Mutating a minibinder against a bacterial MGMT family protein

The target was a bacterial protein of the MGMT family, whose best-known members repair alkylated DNA.

Target sequence: MSWDPVYKLVKQIPRGRVTTYGALAKALRLRGGARTAGRALAATPTGRGIPWHRVVGDRGKLLIPEPYASLQRKLLESEGVKIVEFRVDFAKHGWTPKGAAKKAKRNVGGKKKKTR

Starting minibinder, 93 residues: QEESESESEYLSRAKNALESLEELFKENNEESFRKAKEIAEALFPAMTHVLKKRGASEETRKRIEELVEKLMNLKPGDTSFYEIIDELKALLQ

Predicted structure:
């Protein structure tokens, strides 16, 4: 399975900004949602400058275990991101990929006729 | 809890962080060195964690500690960070 679409989108995250695993999954319509985006990030190749540290959990939580959560925090802080108790202030630093919003607005027009 | 998948993920994260560290040192000013040192400090336990899982010796851990300590003492204008980071990268191979 190729994760290149995920890595291309992650590379678009501006320095000093973050997005969520869920937002990536929604923009790319990944089956399995945020969990699938997480698996793609876990497979991030080296040497391509893919800023994995700019992807966080819901409400800005740093979800990876120590000692890597502290490493992620320092990488983000070096870019000017404020972090309190391993949570990024998403109001200041959040970034949302645009692809999902456009598709949902034009092609789907809303939900399928069948309601949940 | 930990899988082969997680080990590969953590190795990749450590390697990518070394690339970020090198870029900060190249900026060659007081602020970039300060940021680089903060990252280096967090990188030490991350590197030792993944290398320990790969069977790295206590001697390797001590070498990483020595190299990180050297980075912590650098001042702008010092180019020895290139050699130090190259050795850290080699330890991750």
């Amino acid at each position: 399975m190729s994760w290149d679409p995920v890595y291309k989108l992650v590379k678009q995250i501006p320095r000093g900004r973050v997005t969520t695993y869920g937002a990536l999954a929604k923009a790319l319509r990944l089956r399995g949602g945020a969990r699938t985006a997480g698996r793609a990030l876990a497979a991030t190749p080296t040497g391509r400058g893919i800023p994995w540290h700019r992807v966080v959990g819901d409400r800005g939580k740093l979800l990876i275990p120590e000692p890597y959560a502290s490493l992620q925090r320092k990488l983000l802080e070096s870019e000017g991101v404020k972090i309190v108790e391993f949570r990024v202030d998403f109001a200041k630093h959040g970034w949302t990929p645009k692809g999902a919003a456009k598709k949902a607005k034009r092609n789907v027009g809303g939900k399928k006729k069948k309601t949940r | 809890q930990e899988e082969s998948e997680s080990e590969s993920e953590y190795l990749s994260r450590a390697k990518n962080a070394l690339e970020s560290l090198e870029e900060l040192f190249k900026e060659n000013n007081e602020e970039s060195f300060r940021k680089a040192k903060e990252i280096a400090e967090a990188l030490f336990p991350a590197m030792t964690h993944v290398l320990k899982k790969r069977g790295a010796s206590e001697e390797t851990r001590k070498r990483i500690e020595e190299l990180v300590e050297k980075l912590m003492n650098l001042k702008p204008g010092d180019t020895s960070f290139y050699e130090i980071i190259d050795e850290l990268k080699a330890l991750l191979q």

The site ran from target A42 through a loop bearing T44, T46 and W52 to a helix presenting Y68, L71, K74, L75 and S78. The binder's first helix lay mainly along the loop, and its second along that target helix. All structures and binding changes here came from a computer model's assessment of predicted interfaces, not from measurement. Mutations refer to the binder, and each was made on the working design, the best so far.

Design 1 combined L24→M and A46→L. L24 had grazed target S78, while A46 rested on target Y68 and hydrogen-bonded to it through the backbone. The pair was predicted to weaken binding greatly, and the starting design stayed. The binder could not be placed reliably. Leucine may have been too bulky beside Y68, though methionine's part was not separated.

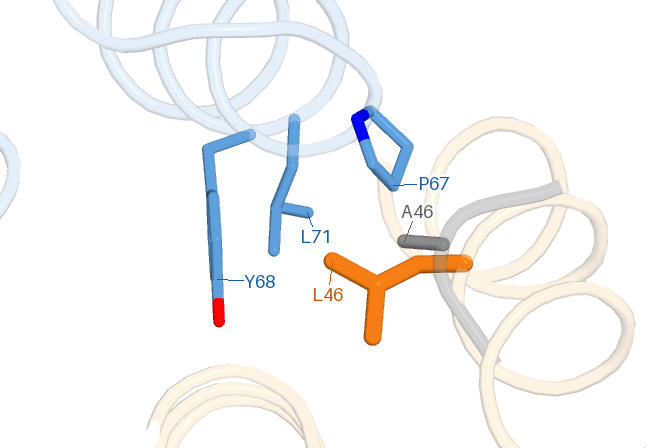
A46→L near target P67, Y68 and L71, with the old side chain gray, the new one orange and target residues blue. Throughout, dashed lines are the polar contacts of just the one model drawn; the description keeps to bonds found in a majority of the models.

Design 2 carried S8→Q and K15→S. S8 had no lasting contact, and K15 lay against target T46. Compared with the working design, it showed a gain in predicted affinity, and both mutations were kept. Q8 brushed target A42 and S15 still met T46. Binder R13 gained a backbone hydrogen bond to target W52, and binder E19 bonded to the backbone of target G49. Shedding the long lysine perhaps let the helix settle against the loop, but either mutation could have been responsible.

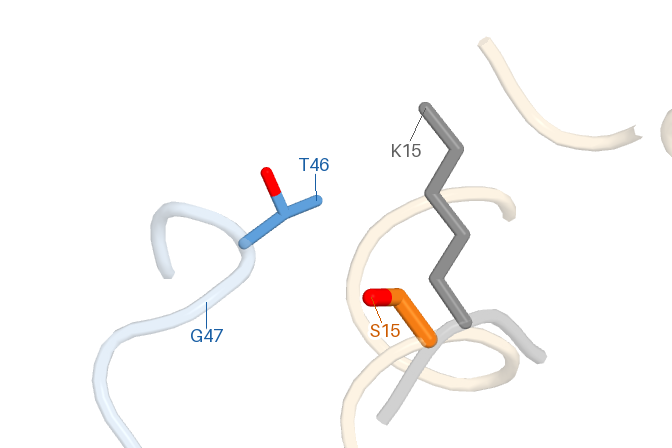
K15→S beside target T46 and G47.

Design 3 introduced Y10→D and A17→E. Y10 had leaned on target Y68, and A17 on target L71 and L75. Its computed affinity fell far short of the working design's, and it was dropped. No dependable bound arrangement emerged. Carboxylates are costly to bury, so putting them against aromatic and aliphatic surfaces was a plausible cause.

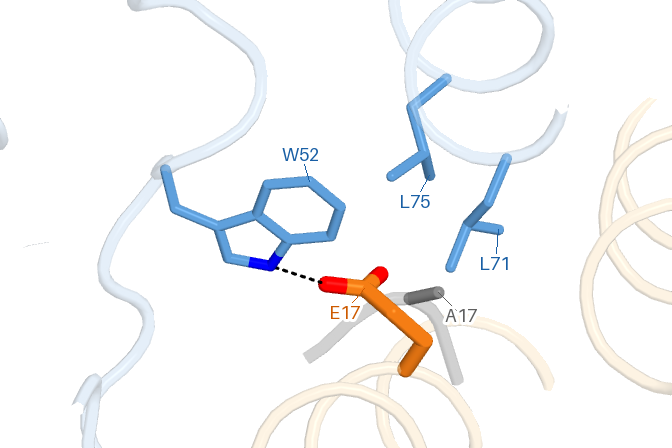
A17→E near target W52, L71 and L75.

Design 4 paired L24→I with K35→H. L24 had skimmed target R15 and S78, while K35 sat against S78 and hydrogen-bonded to its backbone. The mutations left predicted binding about as it was and were not adopted. I24 still grazed S78, and H35 touched it without the hydrogen bond. Binder A17 lost target L75, and binder A42 lost target K74. These losses seemed either minor or offset.

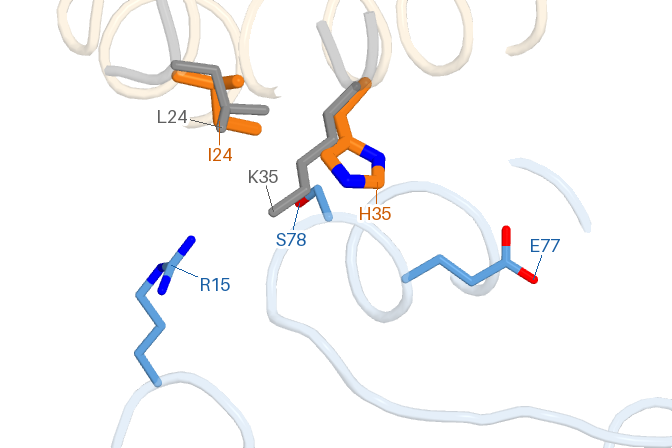
K35→H and L24→I near target R15, E77 and S78.

Design 5 made the single mutation N16→R, where asparagine had rested on target W52. Relative to the working design, it showed a large loss of modelled affinity and was discarded. Arginine left W52, lay against target T44 and hydrogen-bonded to the backbone of target A42 and T44. Binder K35 also came near the like charge of target R15. The new bonds apparently did not repay the loss of tryptophan packing and the cost of accommodating a long, charged side chain.

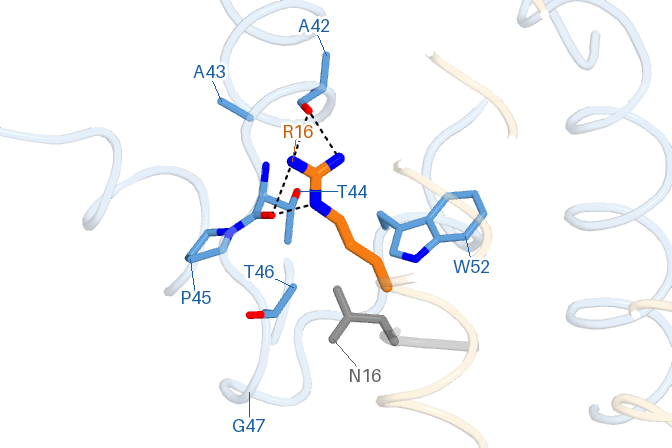
N16→R with target A42 through G47 and W52.

Design 6 combined S15→Q and I39→A. S15 had touched target T46, and I39 had nestled against target K74 and L75. The predicted affinity trailed the working design's by a wide margin, so neither was kept. Q15 retained T46, but A39 only skimmed target L71, K74 and L75. Binder A17 lost L75, and binder H49 lost its hydrogen bond to target Y68. A gap in the hydrophobic packing was the likeliest explanation, although glutamine may have contributed.

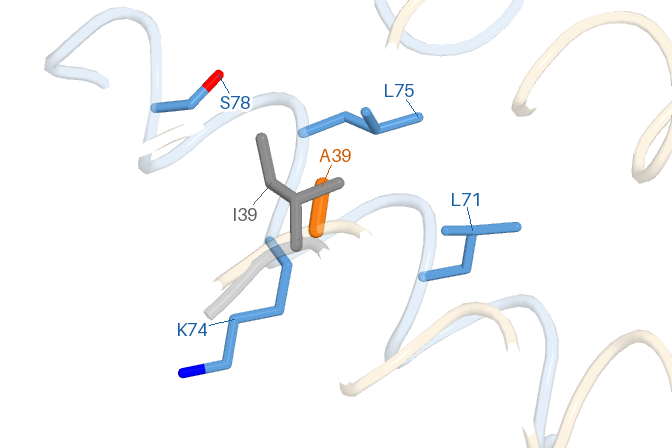
I39→A facing target L71, K74, L75 and S78.

Design 7 tested E9→A, at a position lying against target A42. The mutation was predicted to strengthen binding and joined the working design. Alanine kept the same contact. A methyl group probably suited this small nonpolar partner better than a charged glutamate that needed to stay hydrated.

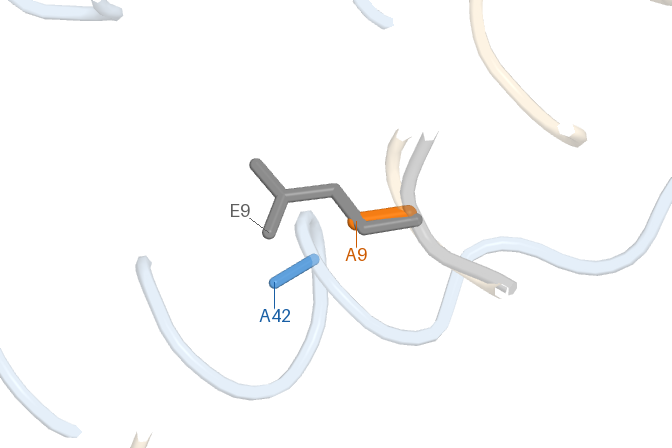
E9→A beside target A42.

Design 8 carried L24→H, replacing a leucine only loosely in touch with target R15 and S78. Against the working design it showed essentially no change in computed affinity, and leucine stayed. Histidine settled against S78 and hydrogen-bonded to it. At this edge of the interface, a bond to serine may have been worth little more than the bonds to water it replaced.

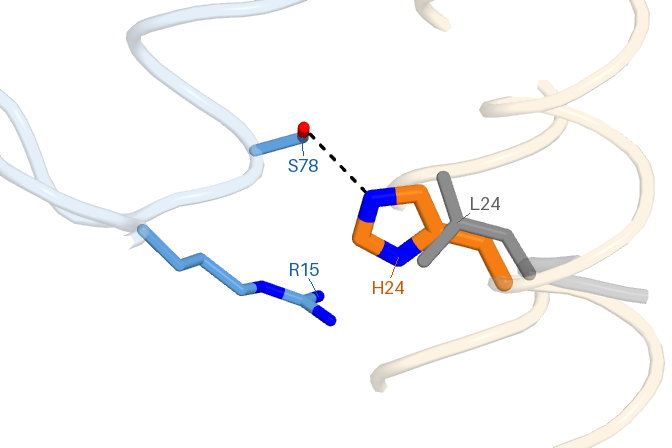
L24→H near target R15 and S78.

Design 9 introduced S12→I and I39→N. S12 had sat against target T44 and hydrogen-bonded to its backbone, while I39 covered target K74, L75 and S78. The expected affinity lay far below the working design's, and both were rejected. The model found no reliable placement. A branched residue could have crowded the loop, and a polar amide could have spoiled the packing on L75.

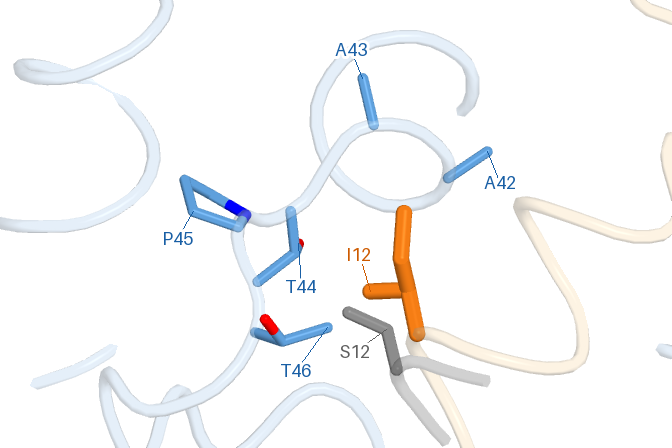
S12→I with target A42 through T46.

Design 10 paired A9→L with E38→F. A9 had touched target A42, and E38 lay near the like charge of target E77. Together they weakened predicted binding sharply and were set aside. L9 still met A42. F38 lay on target K74 and E77 and made a backbone hydrogen bond to K74, while binder E41 formed a salt bridge with that lysine. These apparently helpful contacts did not explain the result.

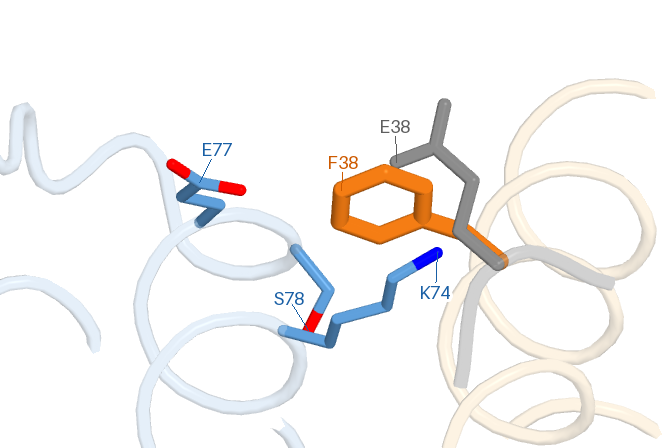
E38→F near target K74, E77 and S78.

Design 11 made the mutation E19→P, where glutamate had brushed target G47, R48 and G49. It showed a large loss of predicted affinity against the working design and was not kept. Proline rested on G49. Binder N16 traded its packing on target W52 for hydrogen bonds to the loop backbone, and binder K35 lost its bond to target S78. Proline lacks a backbone amide hydrogen and probably distorted the first helix.

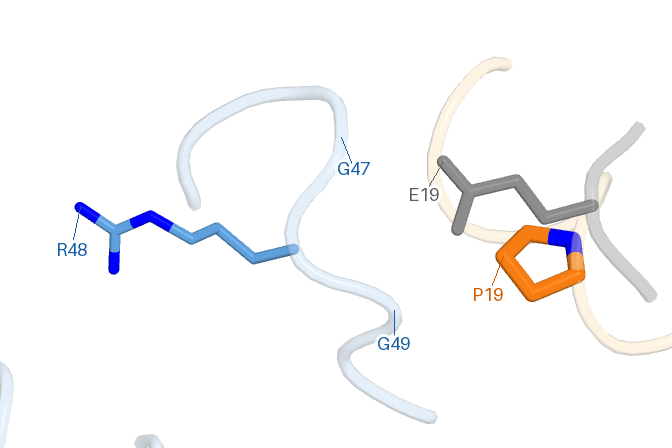
E19→P beside target G47, R48 and G49.

Design 12 combined S15→H and A46→M. S15 had contacted target T46, while A46 had both packing and a backbone hydrogen bond with target Y68. The modelled affinity fell well below the working design's, and it was dropped. H15 kept T46. M46 spread over target P67, Y68 and L71 but lost the hydrogen bond, and binder H49 lost P67. As with leucine in design 1, bulk at 46 may have held the helices apart, though neither mutation was tested alone.

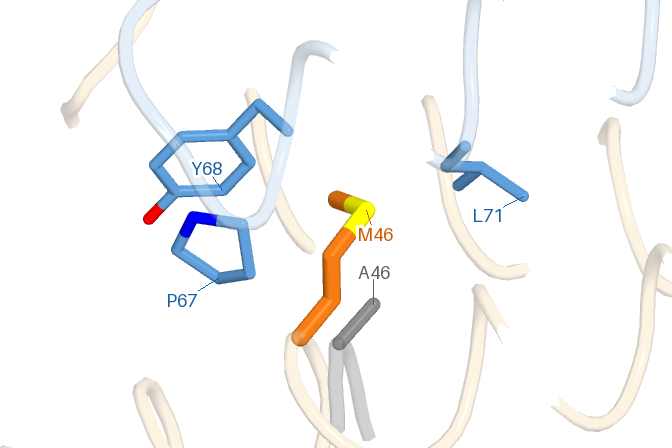
A46→M near target P67, Y68 and L71.

Design 13 carried Y10→R and A46→G, both at residues resting on target Y68. The pair was predicted to weaken binding greatly and was discarded. R10 still reached Y68, whereas G46 kept only the backbone hydrogen bond, and binder H49 lost both its packing and its bond to Y68. Removing an aromatic ring and a methyl group likely loosened this pocket, and glycine may also have destabilized the helix.

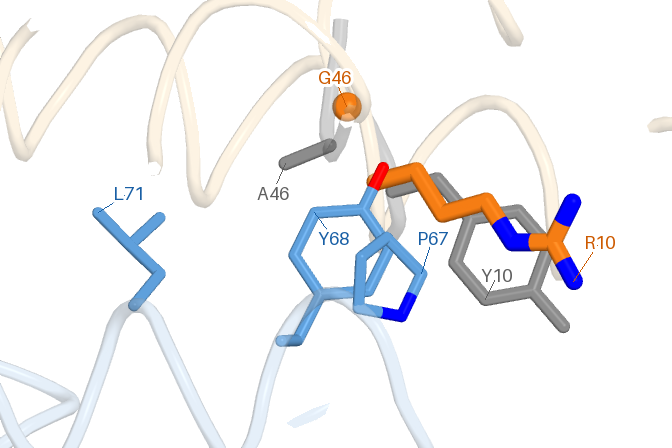
A46→G and Y10→R near target P67, Y68 and L71.

Design 14 introduced S12→T and I39→F. S12 had touched and hydrogen-bonded to target T44, and I39 lay across target K74, L75 and S78. Compared with the working design, it suffered a large loss of computed affinity, and neither was retained. The complex could not be modelled with confidence. Both replacements added bulk, so either might have overfilled a close contact.

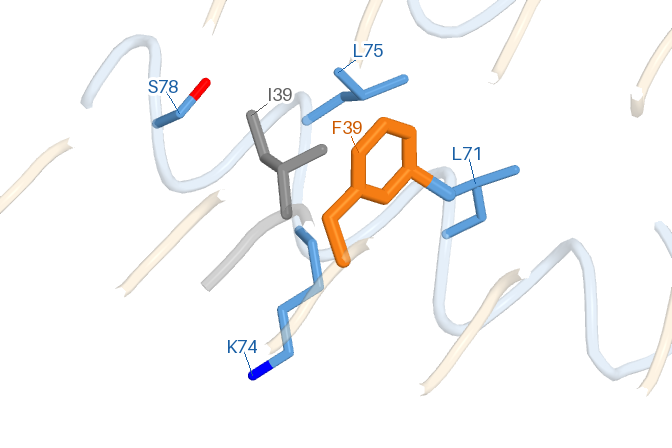
I39→F facing target L71, K74, L75 and S78.

Design 15 paired S12→A with N16→V. S12 had bonded to the backbone of target T44, and N16 rested on target W52. The predicted affinity exceeded the working design's, and both were carried forward. A12 gave up the hydrogen bond but lay against target T44 and T46, while V16 met target G49 as well as W52. Binder E5 now touched target A42, and binder S6 made a backbone-to-backbone hydrogen bond with it. Compact nonpolar side chains seemed to fit the loop more closely, though the credit could not be divided.

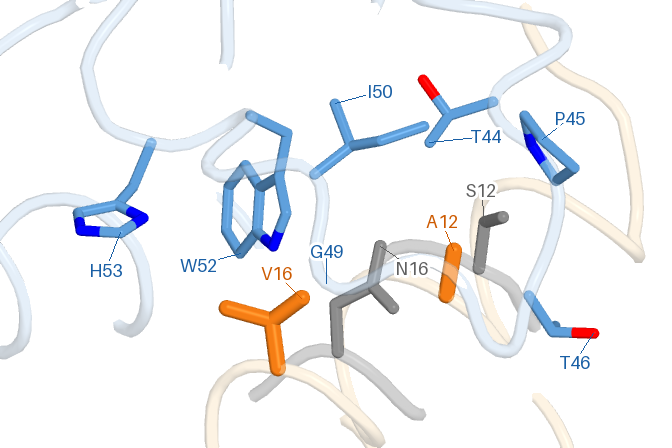
N16→V and S12→A with target T44, P45, T46, G49, I50, W52 and H53.

Design 16 combined K35→N and P45→S. K35 had touched target S78 and bonded to its backbone, and P45 had grazed target P67. The mutations weakened modelled binding markedly and were rejected. N35 touched S78 without the bond, and S45 still grazed P67. Binder E5 and S6 lost target A42, and binder R13 lost target Y68. Since design 4 had tolerated losing the bond at 35, these distant losses suggested a wider shift of the binder.

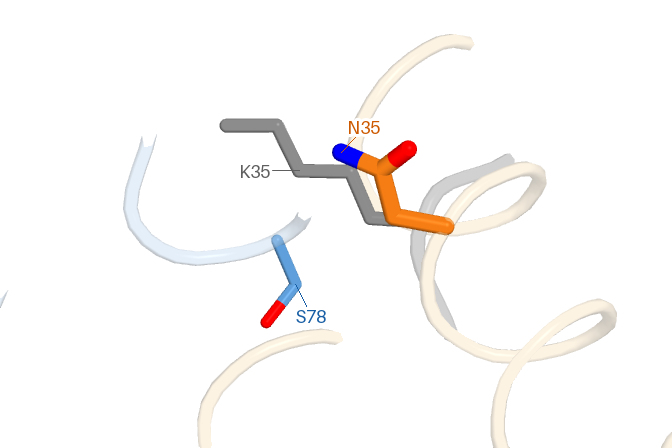
K35→N beside target S78.

The best overall was design 15, carrying S8→Q, E9→A, S12→A, K15→S and N16→V. Its interface was confidently modelled, and its predicted binding was far better than the starting design's.

Final sequence: QEESESEQAYLARASVALESLEELFKENNEESFRKAKEIAEALFPAMTHVLKKRGASEETRKRIEELVEKLMNLKPGDTSFYEIIDELKALLQ

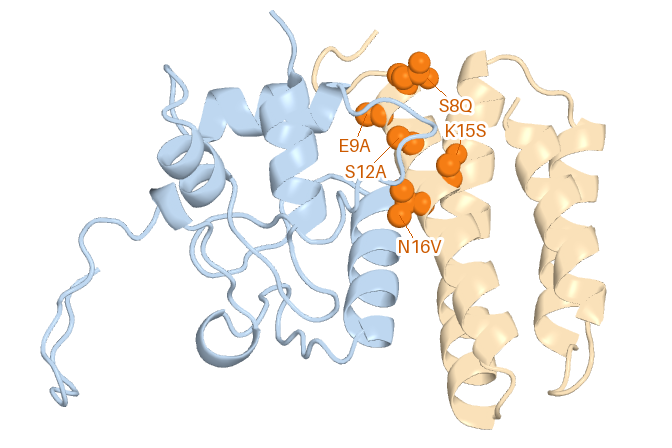
The final complex, with the target pale blue, the binder pale orange and side chains that differ from the start as orange spheres.

Along the target loop, the predictions favored small or compact binder residues: alanine at 9 against target A42, alanine at 12 against T44 and T46, serine at 15, and valine at 16 against G49 and W52, with binder R13 also lying on W52. Along the target helix, they favored keeping binder A17, I39, A42 and L43 on the patch around target L71, K74 and L75, and binder Y10, A46 and H49 around target Y68. Every design that altered I39 or A46 fared much worse, although each carried a second mutation. Position 24 was permissive, and lysine at 35 remained a reasonable partner for target S78.

The predictions argued against arginine at 16 and proline at 19 and, less directly, against acids at 10 and 17 or added bulk at 12, 15 and 46. Overall, they favored close, well-sized nonpolar packing over additional hydrogen bonds.